A tyrosine sits on a strand of the target, an OsmC family protein from Acidobacteriota, beside helices rich in lysine. A 65-residue minibinder meets that strand with its opening loop, and the helices with two helices of its own.

Target: MKGKIRWIQNLQFEAETENGHKIKMDAPKTSHGDDTAPTPMQYVLLGTAGCTAFDVVVILKKKKQNVKNFEVEVSAKRADTHPKVFTEIEILYKIYGENISEKAVEQAIKLSKEKYCSASIMIGKTAKITTRYEIIEA

Starting binder: GRERRQDVGEASPAFKRTVRVFAELDAVASPAQRARYFDLILETSDLALDGEDAEVERRLAEAQQ

Predicted complex (target, then binder):
């Protein structure tokens, strides 16, 4: 896995993956950035949520759950001093569908957390990750 | 239709053992075996969620053969 980050100006950067996808990074104005893009740590947090979202949607489809929509909300606490690592992460899975099994949802989240989600396993060594779900009839 | 939020509790010992066994099997598996092991981990972990520990152990023993 390879990538490249190019400085643009101030705290603005452009990142590119080896397969050619581009994203931008910045910082908030309170940290002397221009607030034009997410921060690097926001990408880390969203990458963690995306990693587990992939697992859960794949597992629920394999288990024949009638999922009509799917969202993941994520929040984190950081250490008060540098390095301001994530210390706590909360993940809320919102599953929209008909006759969705709670057991299937719990199974998908547990399998993701215990085996398949590389990002949450890595970050979980230094942050307490709590997971919750909500099934919404749709 | 909004439902209340539910915490996902800690995985049981049988669930964690299921994960550990299939991680070991996947490490030396072909792509075809990994596809089969994905089906088996879903079946076996489902039994672990139901507290069917004896059946979990039988399924794990069969998968390791």
């Amino acid at each position: 896995m390879k990538g490249k980050i190019r400085w643009i100006q101030n705290l603005q950067f452009e990142a590119e993956t080896e397969n050619g996808h581009k994203i931008k990074m910045d910082a908030p104005k309170t940290s002397h950035g221009d607030d034009t893009a997410p921060t690097p740590m926001q990408y880390v947090l969203l990458g963690t949520a995306g990693c587990t979202a992939f697992d859960v949607v794949v597992i629920l489809k394999k288990k024949k759950q009638n999922v009509k929509n799917f969202e993941v909300e994520v929040s984190a606490k950081r250490a008060d001093t540098h390095p301001k690592v994530f210390t706590e992460i909360e993940i809320l899975y919102k599953i929209y569908g008909e006759n969705i099994s709670e057991k299937a949802v719990e199974q998908a989240i547990k399998l993701s957390k215990e085996k398949y989600c590389s990002a949450s396993i890595m970050i979980g060594k230094t942050a307490k990750i709590t997971t919750r779900y909500e099934i919404i009839e749709a | 239709g909004r439902e209340r939020r539910q915490d996902v509790g800690e995985a049981s010992p049988a669930f964690k053992r299921t994960v550990r066994v299939f991680a070991e099997l996947d490490a030396v598996a072909s792509p075809a075996q990994r596809a089969r092991y994905f089906d088996l981990i879903l079946e076996t972990s489902d039994l672990a969620l139901d507290g069917e520990d004896a059946e979990v152990e039988r399924r794990l023993a069969e998968a390791q053969q």

Nothing was tested at the bench: all structures and effects on binding are computed. Each design mutates the reference, the best binder so far, which is initially the starting sequence.

## Design 1

Binder Ala11 rests on target Glu114, Phe22 grazes target Lys115, and Leu49 lies against target Lys103, Gln107 and Lys110. If the binder carried A11L/F22Y/L49R, would it bind more strongly?

No, predicted binding weakens sharply, and no reliable pose emerges. Arg49 may be repelled by the lysines, though any of the three mutations could be responsible.

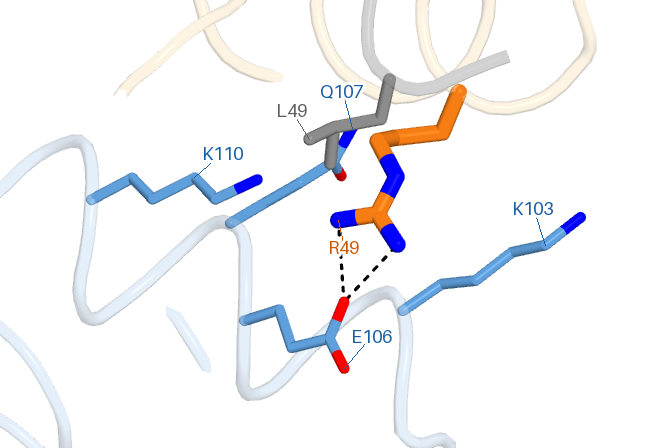
L49R near target Lys103, Glu106, Gln107 and Lys110, with the old side chain gray, the new one orange and target residues blue. Each close-up shows one of several predicted models, with close polar atoms joined by dashes; a bond that most other predictions lack is treated as absent in the text.

## Design 2

In the binder's loop, Asp7 leans on target Arg132. Should D7N/F22Y/L49A, which also revisits Phe22 and Leu49, be expected to gain binding?

No, it is predicted to lose binding. Asn7 and Tyr22 only brush the target, and Ala49 keeps just Gln107. Removing an acid beside arginine and shortening the leucine could both be costly.

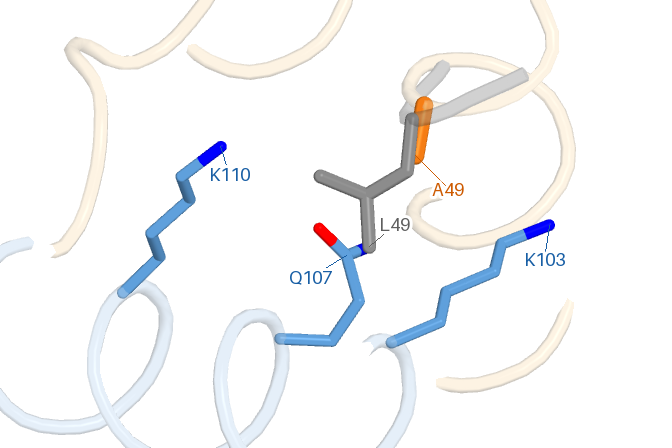
L49A with target Lys103, Gln107 and Lys110.

## Design 3

Binder Glu3 skims target Glu134 and Ile135, while Asp26, in helix 1, forms a salt bridge with target Lys115. Suppose E3K/D26I were present: would this be a poorer binder?

Yes, a poorer one, by prediction. Lys3 pairs with target Glu102 and makes a backbone hydrogen bond to Ile135, but Ile26 cannot keep the salt bridge. That loss may outweigh the gains.

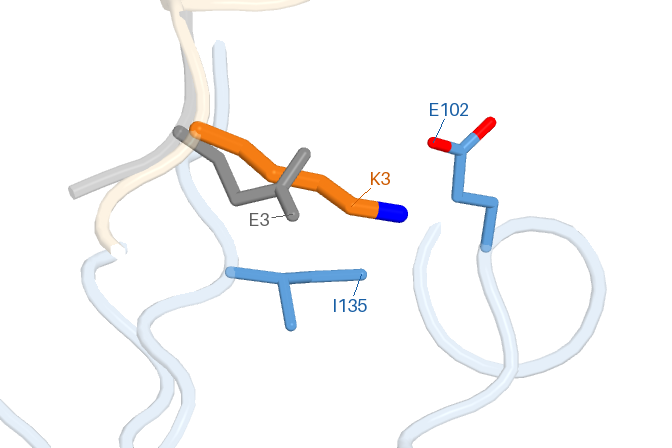
E3K with target Glu102 and Ile135.

## Design 4

Binder Arg4 hardly reaches the strand, Arg5 touches target Leu92 and pairs with Glu134, and Phe15 covers target Lys110 and Leu111. Is R4S/R5L/F15Y predicted to strengthen or weaken binding?

To weaken it greatly, leaving no dependable placement. Burying a tyrosine hydroxyl against leucine could be unfavorable, but the loop mutations cannot be excluded.

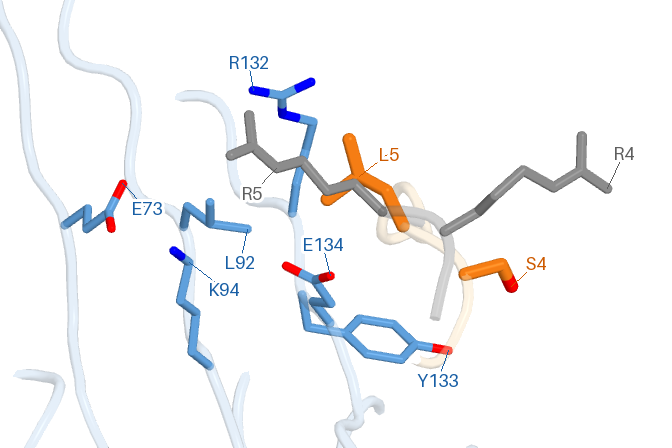
R4S/R5L near target Leu92, Lys94, Arg132, Tyr133 and Glu134.

## Design 5

E3Q/D7E/A35E alters the binder's loosely held Glu3, its Asp7 against target Arg132, and Ala35, which has no steady partner. Is this variant a weaker or stronger partner?

Apparently neither, as modelled. Glu7 still lies against Arg132, Gln3 stays marginal and Glu35 finds no lasting contact. Either acid seems acceptable at position 7. The reference stays.

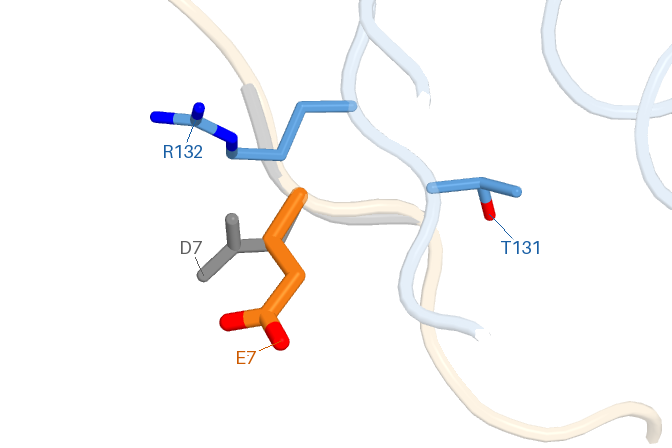
D7E with target Thr131 and Arg132.

## Design 6

Binder Gln6 lies on target Tyr133, their backbones hydrogen-bonded, and Ala11 meets target Glu114. With Q6W/A11W, would binding get stronger?

No, it is predicted to fall steeply, and the binder cannot be placed with confidence. Two bulky rings may be too much for a loop running so close to the target.

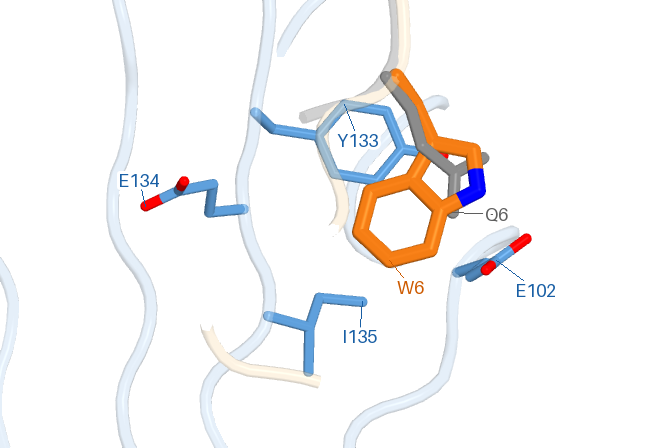
Q6W near target Glu102, Tyr133, Glu134 and Ile135.

## Design 7

On binder helix 1, Val19 contacts target Glu114 and Lys115, and Ala23 just reaches that lysine. Should V19W/A23D count as a gain in binding?

No, the prediction is a loss. Trp19 keeps both neighbors and Asp23 forms a salt bridge with Lys115, but binder Ile41 loses touch with that lysine. The new side chains may shift it from a favorable position.

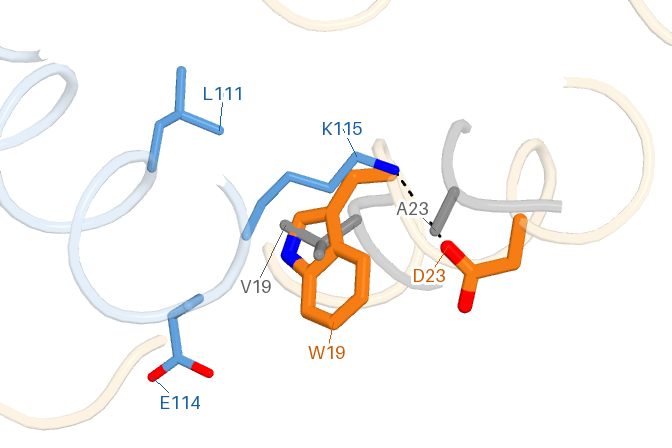
V19W/A23D with target Leu111, Glu114 and Lys115.

## Design 8

Binder Glu3 hovers by the strand, and Lys16 rests against target Glu114. Would E3V/K16R make a poorer binder?

No, it is modelled as about equally good. Val3 settles on target Glu134 and Ile136, Arg16 forms a salt bridge with Glu114, and binder Arg5 leaves target Leu92. The added contacts bring no clear benefit, so the reference stands.

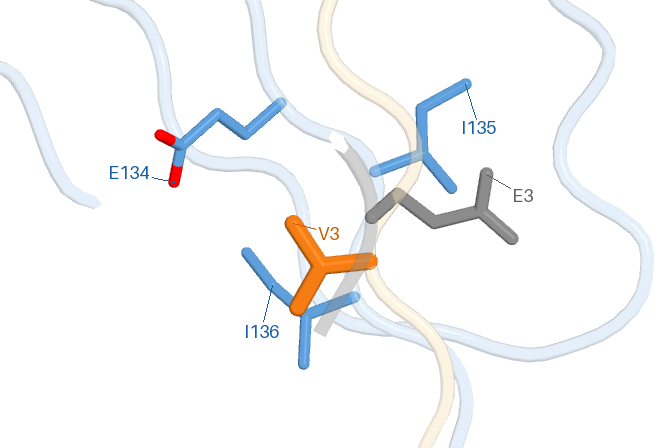
E3V with target Glu134, Ile135 and Ile136.

## Design 9

D7S/V19I removes the binder's acid beside target Arg132 and enlarges its valine against target Glu114 and Lys115. Is binding predicted to strengthen or weaken?

To weaken. Ile19 keeps the same partners, but Ser7 scarcely meets Arg132, and binder Ala11 slips off Glu114. The missing acid is again a plausible cause.

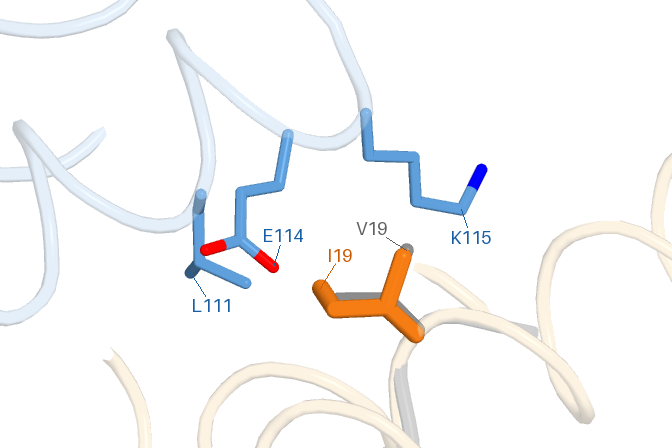
V19I with target Leu111, Glu114 and Lys115.

## Design 10

Binder Asp7 touches target Arg132, Asp26 pairs with target Lys115, and Leu49 spans target Lys103, Gln107 and Lys110. Is D7P/D26E/L49I a weaker or stronger partner?

Weaker, the prediction suggests. Glu26 preserves the salt bridge, but Pro7 only skims the strand and Ile49 loses Lys110, making these two the likelier causes.

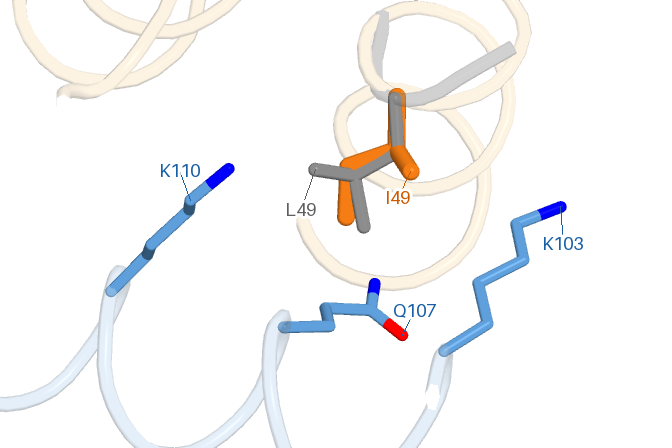
L49I with target Lys103, Gln107 and Lys110.

## Design 11

Binder Arg5 pairs with target Glu134 but also sits near the target's positive Lys94 and Arg132, while Gln6 holds target Tyr133. If the binder carried R5P/Q6R, would binding get stronger?

Yes, predicted binding strengthens, and this becomes the reference. Pro5 nestles against target Leu92, Arg132 and Glu134. Arg6 retains the backbone bond to Tyr133 and adds a salt bridge to Glu102. Moving the positive charge one place probably relieves repulsion, though neither mutation is tested alone.

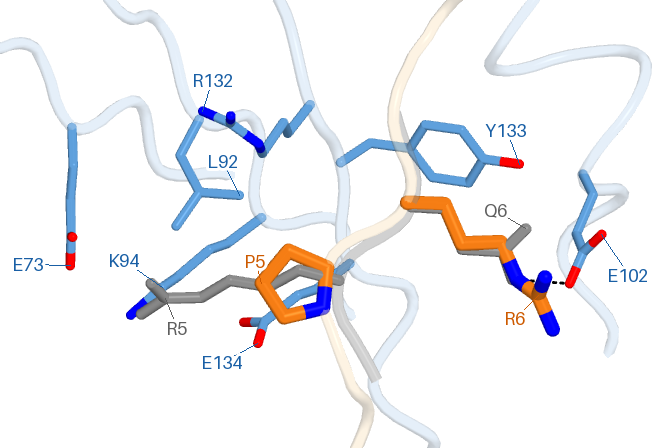
R5P/Q6R with target Leu92, Lys94, Glu102, Arg132, Tyr133 and Glu134.

## Design 12

Binder Gly9 grazes target Lys110, and Phe15 lies across that lysine and Leu111. Suppose G9W/F15N were present: would binding suffer?

Yes, severely in the prediction, with no trustworthy pose. Asparagine probably cannot replace the nonpolar ring, and tryptophan may distort a loop that relies on glycine's flexibility.

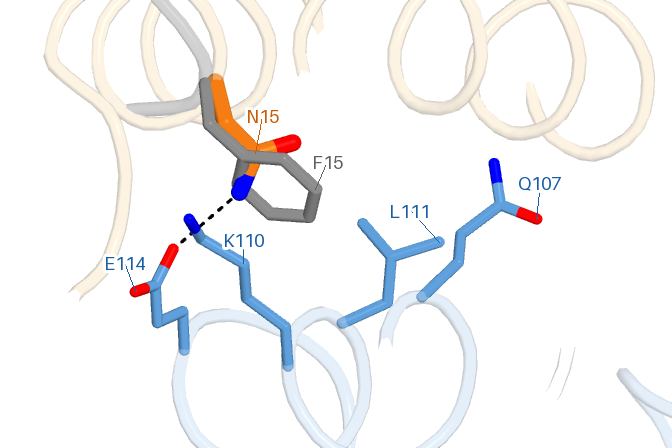
F15N near target Gln107, Lys110, Leu111 and Glu114.

## Design 13

On binder helix 2, Phe38 contacts target Ile59, Lys62 and Tyr116, while binder Ala11 and Ala23 face target Glu114 and Lys115. Should A11L/A23I/F38V be considered a gain-of-binding variant?

No, it loses much of its predicted binding. Leu11 adds target Lys110 and Ile23 presses on Lys115, but Val38 keeps only Lys62, whose salt bridge to binder Asp39 breaks. Valine probably leaves the ring's space underfilled.

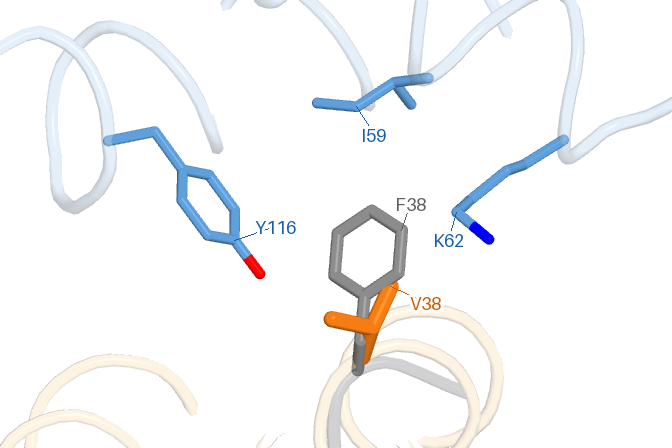
F38V with target Ile59, Lys62 and Tyr116.

## Design 14

F15Y/F38Y/D46E adds hydroxyls to the binder rings facing target Leu111 and Ile59, and lengthens the acid that pairs with target Lys63 and Lys103. Is it predicted to strengthen or weaken binding?

To weaken it greatly. No reliable pose remains to explain why, but the result fits a preference for nonpolar rings at these patches.

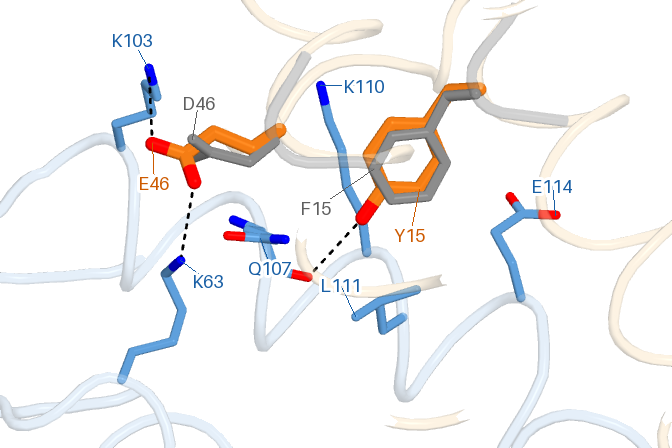
F15Y/D46E near target Lys63, Lys103, Lys110 and Leu111.

## Design 15

In the reference, Pro5 touches target Leu92, Arg132 and Glu134, Asp7 pairs with Arg132, and Asp46 bridges target Lys63 and Lys103. Is P5V/D7T/D46L a weaker or stronger partner?

Much weaker, as modelled. Val5 loses Leu92, and neither Thr7 nor Leu46 can form salt bridges. Stripping acids from a positive surface is a likely cause.

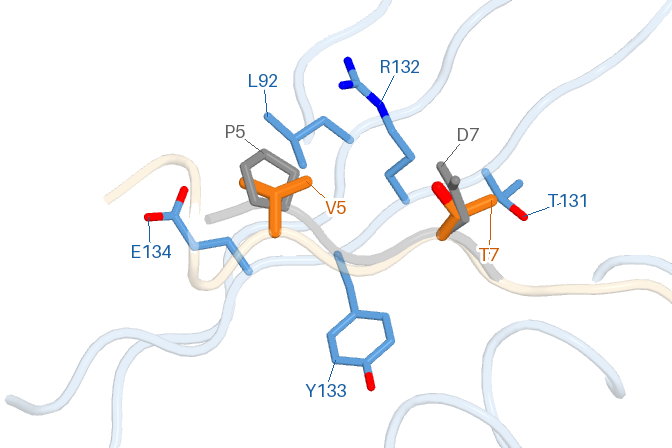
P5V/D7T with target Leu92, Thr131, Arg132 and Glu134.

## Design 16

Binder Glu3 still only brushes target Glu134 and Ile135, as Ala23 does target Lys115. Would E3S/A23N strengthen binding?

Yes, it is predicted to, and both mutations join the reference. Ser3 hydrogen-bonds to the Ile135 backbone through its own backbone and side chain, while Asn23 hydrogen-bonds to Lys115. Either small polar residue may help by turning a glancing contact into a defined one.

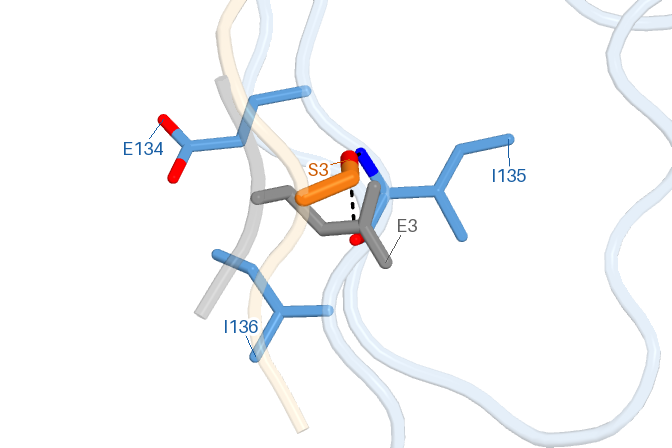
E3S with target Glu134, Ile135 and Ile136.

## Design 17

Binder Arg2 pairs with target Glu134, touches Ile136 and lies near positive Lys94. Ala54, in binder helix 3, has no steady contact. Does R2K/A54D gain binding?

No, the predicted effect is neutral, and the reference is unchanged. Lys2 rests on Glu134 without a salt bridge, and Asp54 stays unengaged. Lost attraction and reduced repulsion may cancel.

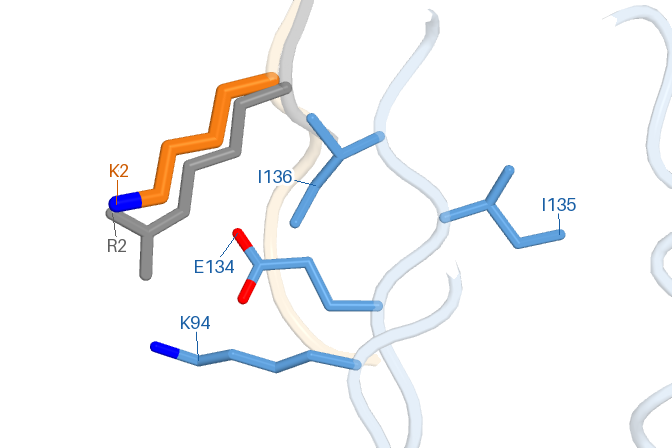
R2K with target Lys94, Glu134, Ile135 and Ile136.

## Design 18

On binder helix 2, Ser45 hydrogen-bonds to target Gln107, and Thr44 has no steady partner. Suppose R2K/T44V/S45T were present, again replacing the arginine at target Glu134: would this be a poorer binder?

No, it is predicted to be a better one, and becomes the reference. Thr45 keeps the hydrogen bond, Lys2 merely grazes target Ile135, and binder Asp46 now presses against target Lys103. Since R2K was neutral alongside A54D, the helix mutations may be responsible, perhaps through subtle repacking. The contacts do not settle it.

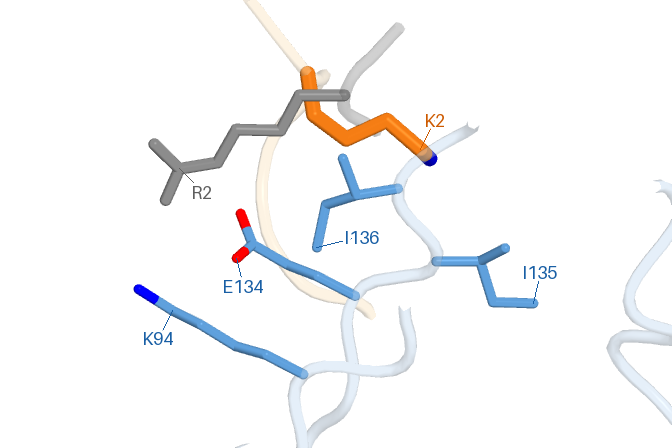
R2K beside target Lys94, Glu134, Ile135 and Ile136.

## What the target wants

Design 18 is the best overall, carrying R2K/E3S/R5P/Q6R/A23N/T44V/S45T, and is predicted to bind far better than the start.

Final binder: GKSRPRDVGEASPAFKRTVRVFNELDAVASPAQRARYFDLILEVTDLALDGEDAEVERRLAEAQQ

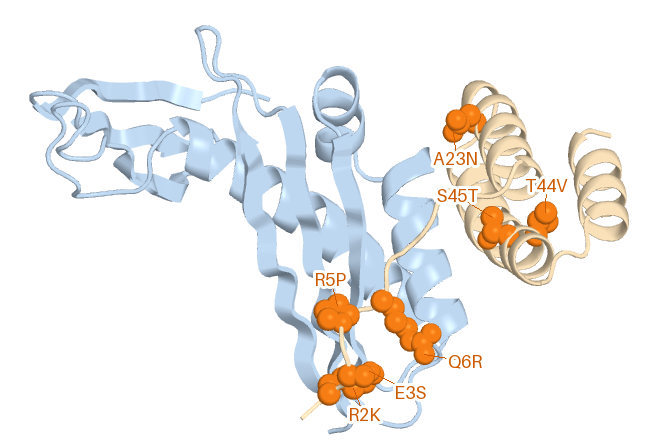
The final complex, with the target pale blue, the binder pale orange and side chains that differ from the start as orange spheres.

Because mutations always come in groups, preferences at single positions are inferences. Along the strand, the predictions favor a loop whose backbone bonds to target Tyr133 and Thr131 through binder positions 6 and 8. They favor proline at 5 against target Leu92, arginine at 6 toward target Glu102, and an acid at 7 beside target Arg132, with Val8 supplying nonpolar contact and serine suiting position 3.

Across the helices, they favor binder Phe15 on target Lys110 and Leu111, Phe38 on target Ile59 and Tyr116, and Leu49 along target Lys103 and Gln107. Binder acids at 26, 39, 46 and 50 meet the target's lysines, while Asn23 and Thr45 hydrogen-bond to target Lys115 and Gln107.

The predictions disfavor designs that shrink those phenylalanines or make them polar, replace Leu49, remove the acid at 7, 26 or 46, or add bulk at 9, 11 or 19. New contacts elsewhere do not make up for disturbing these positions.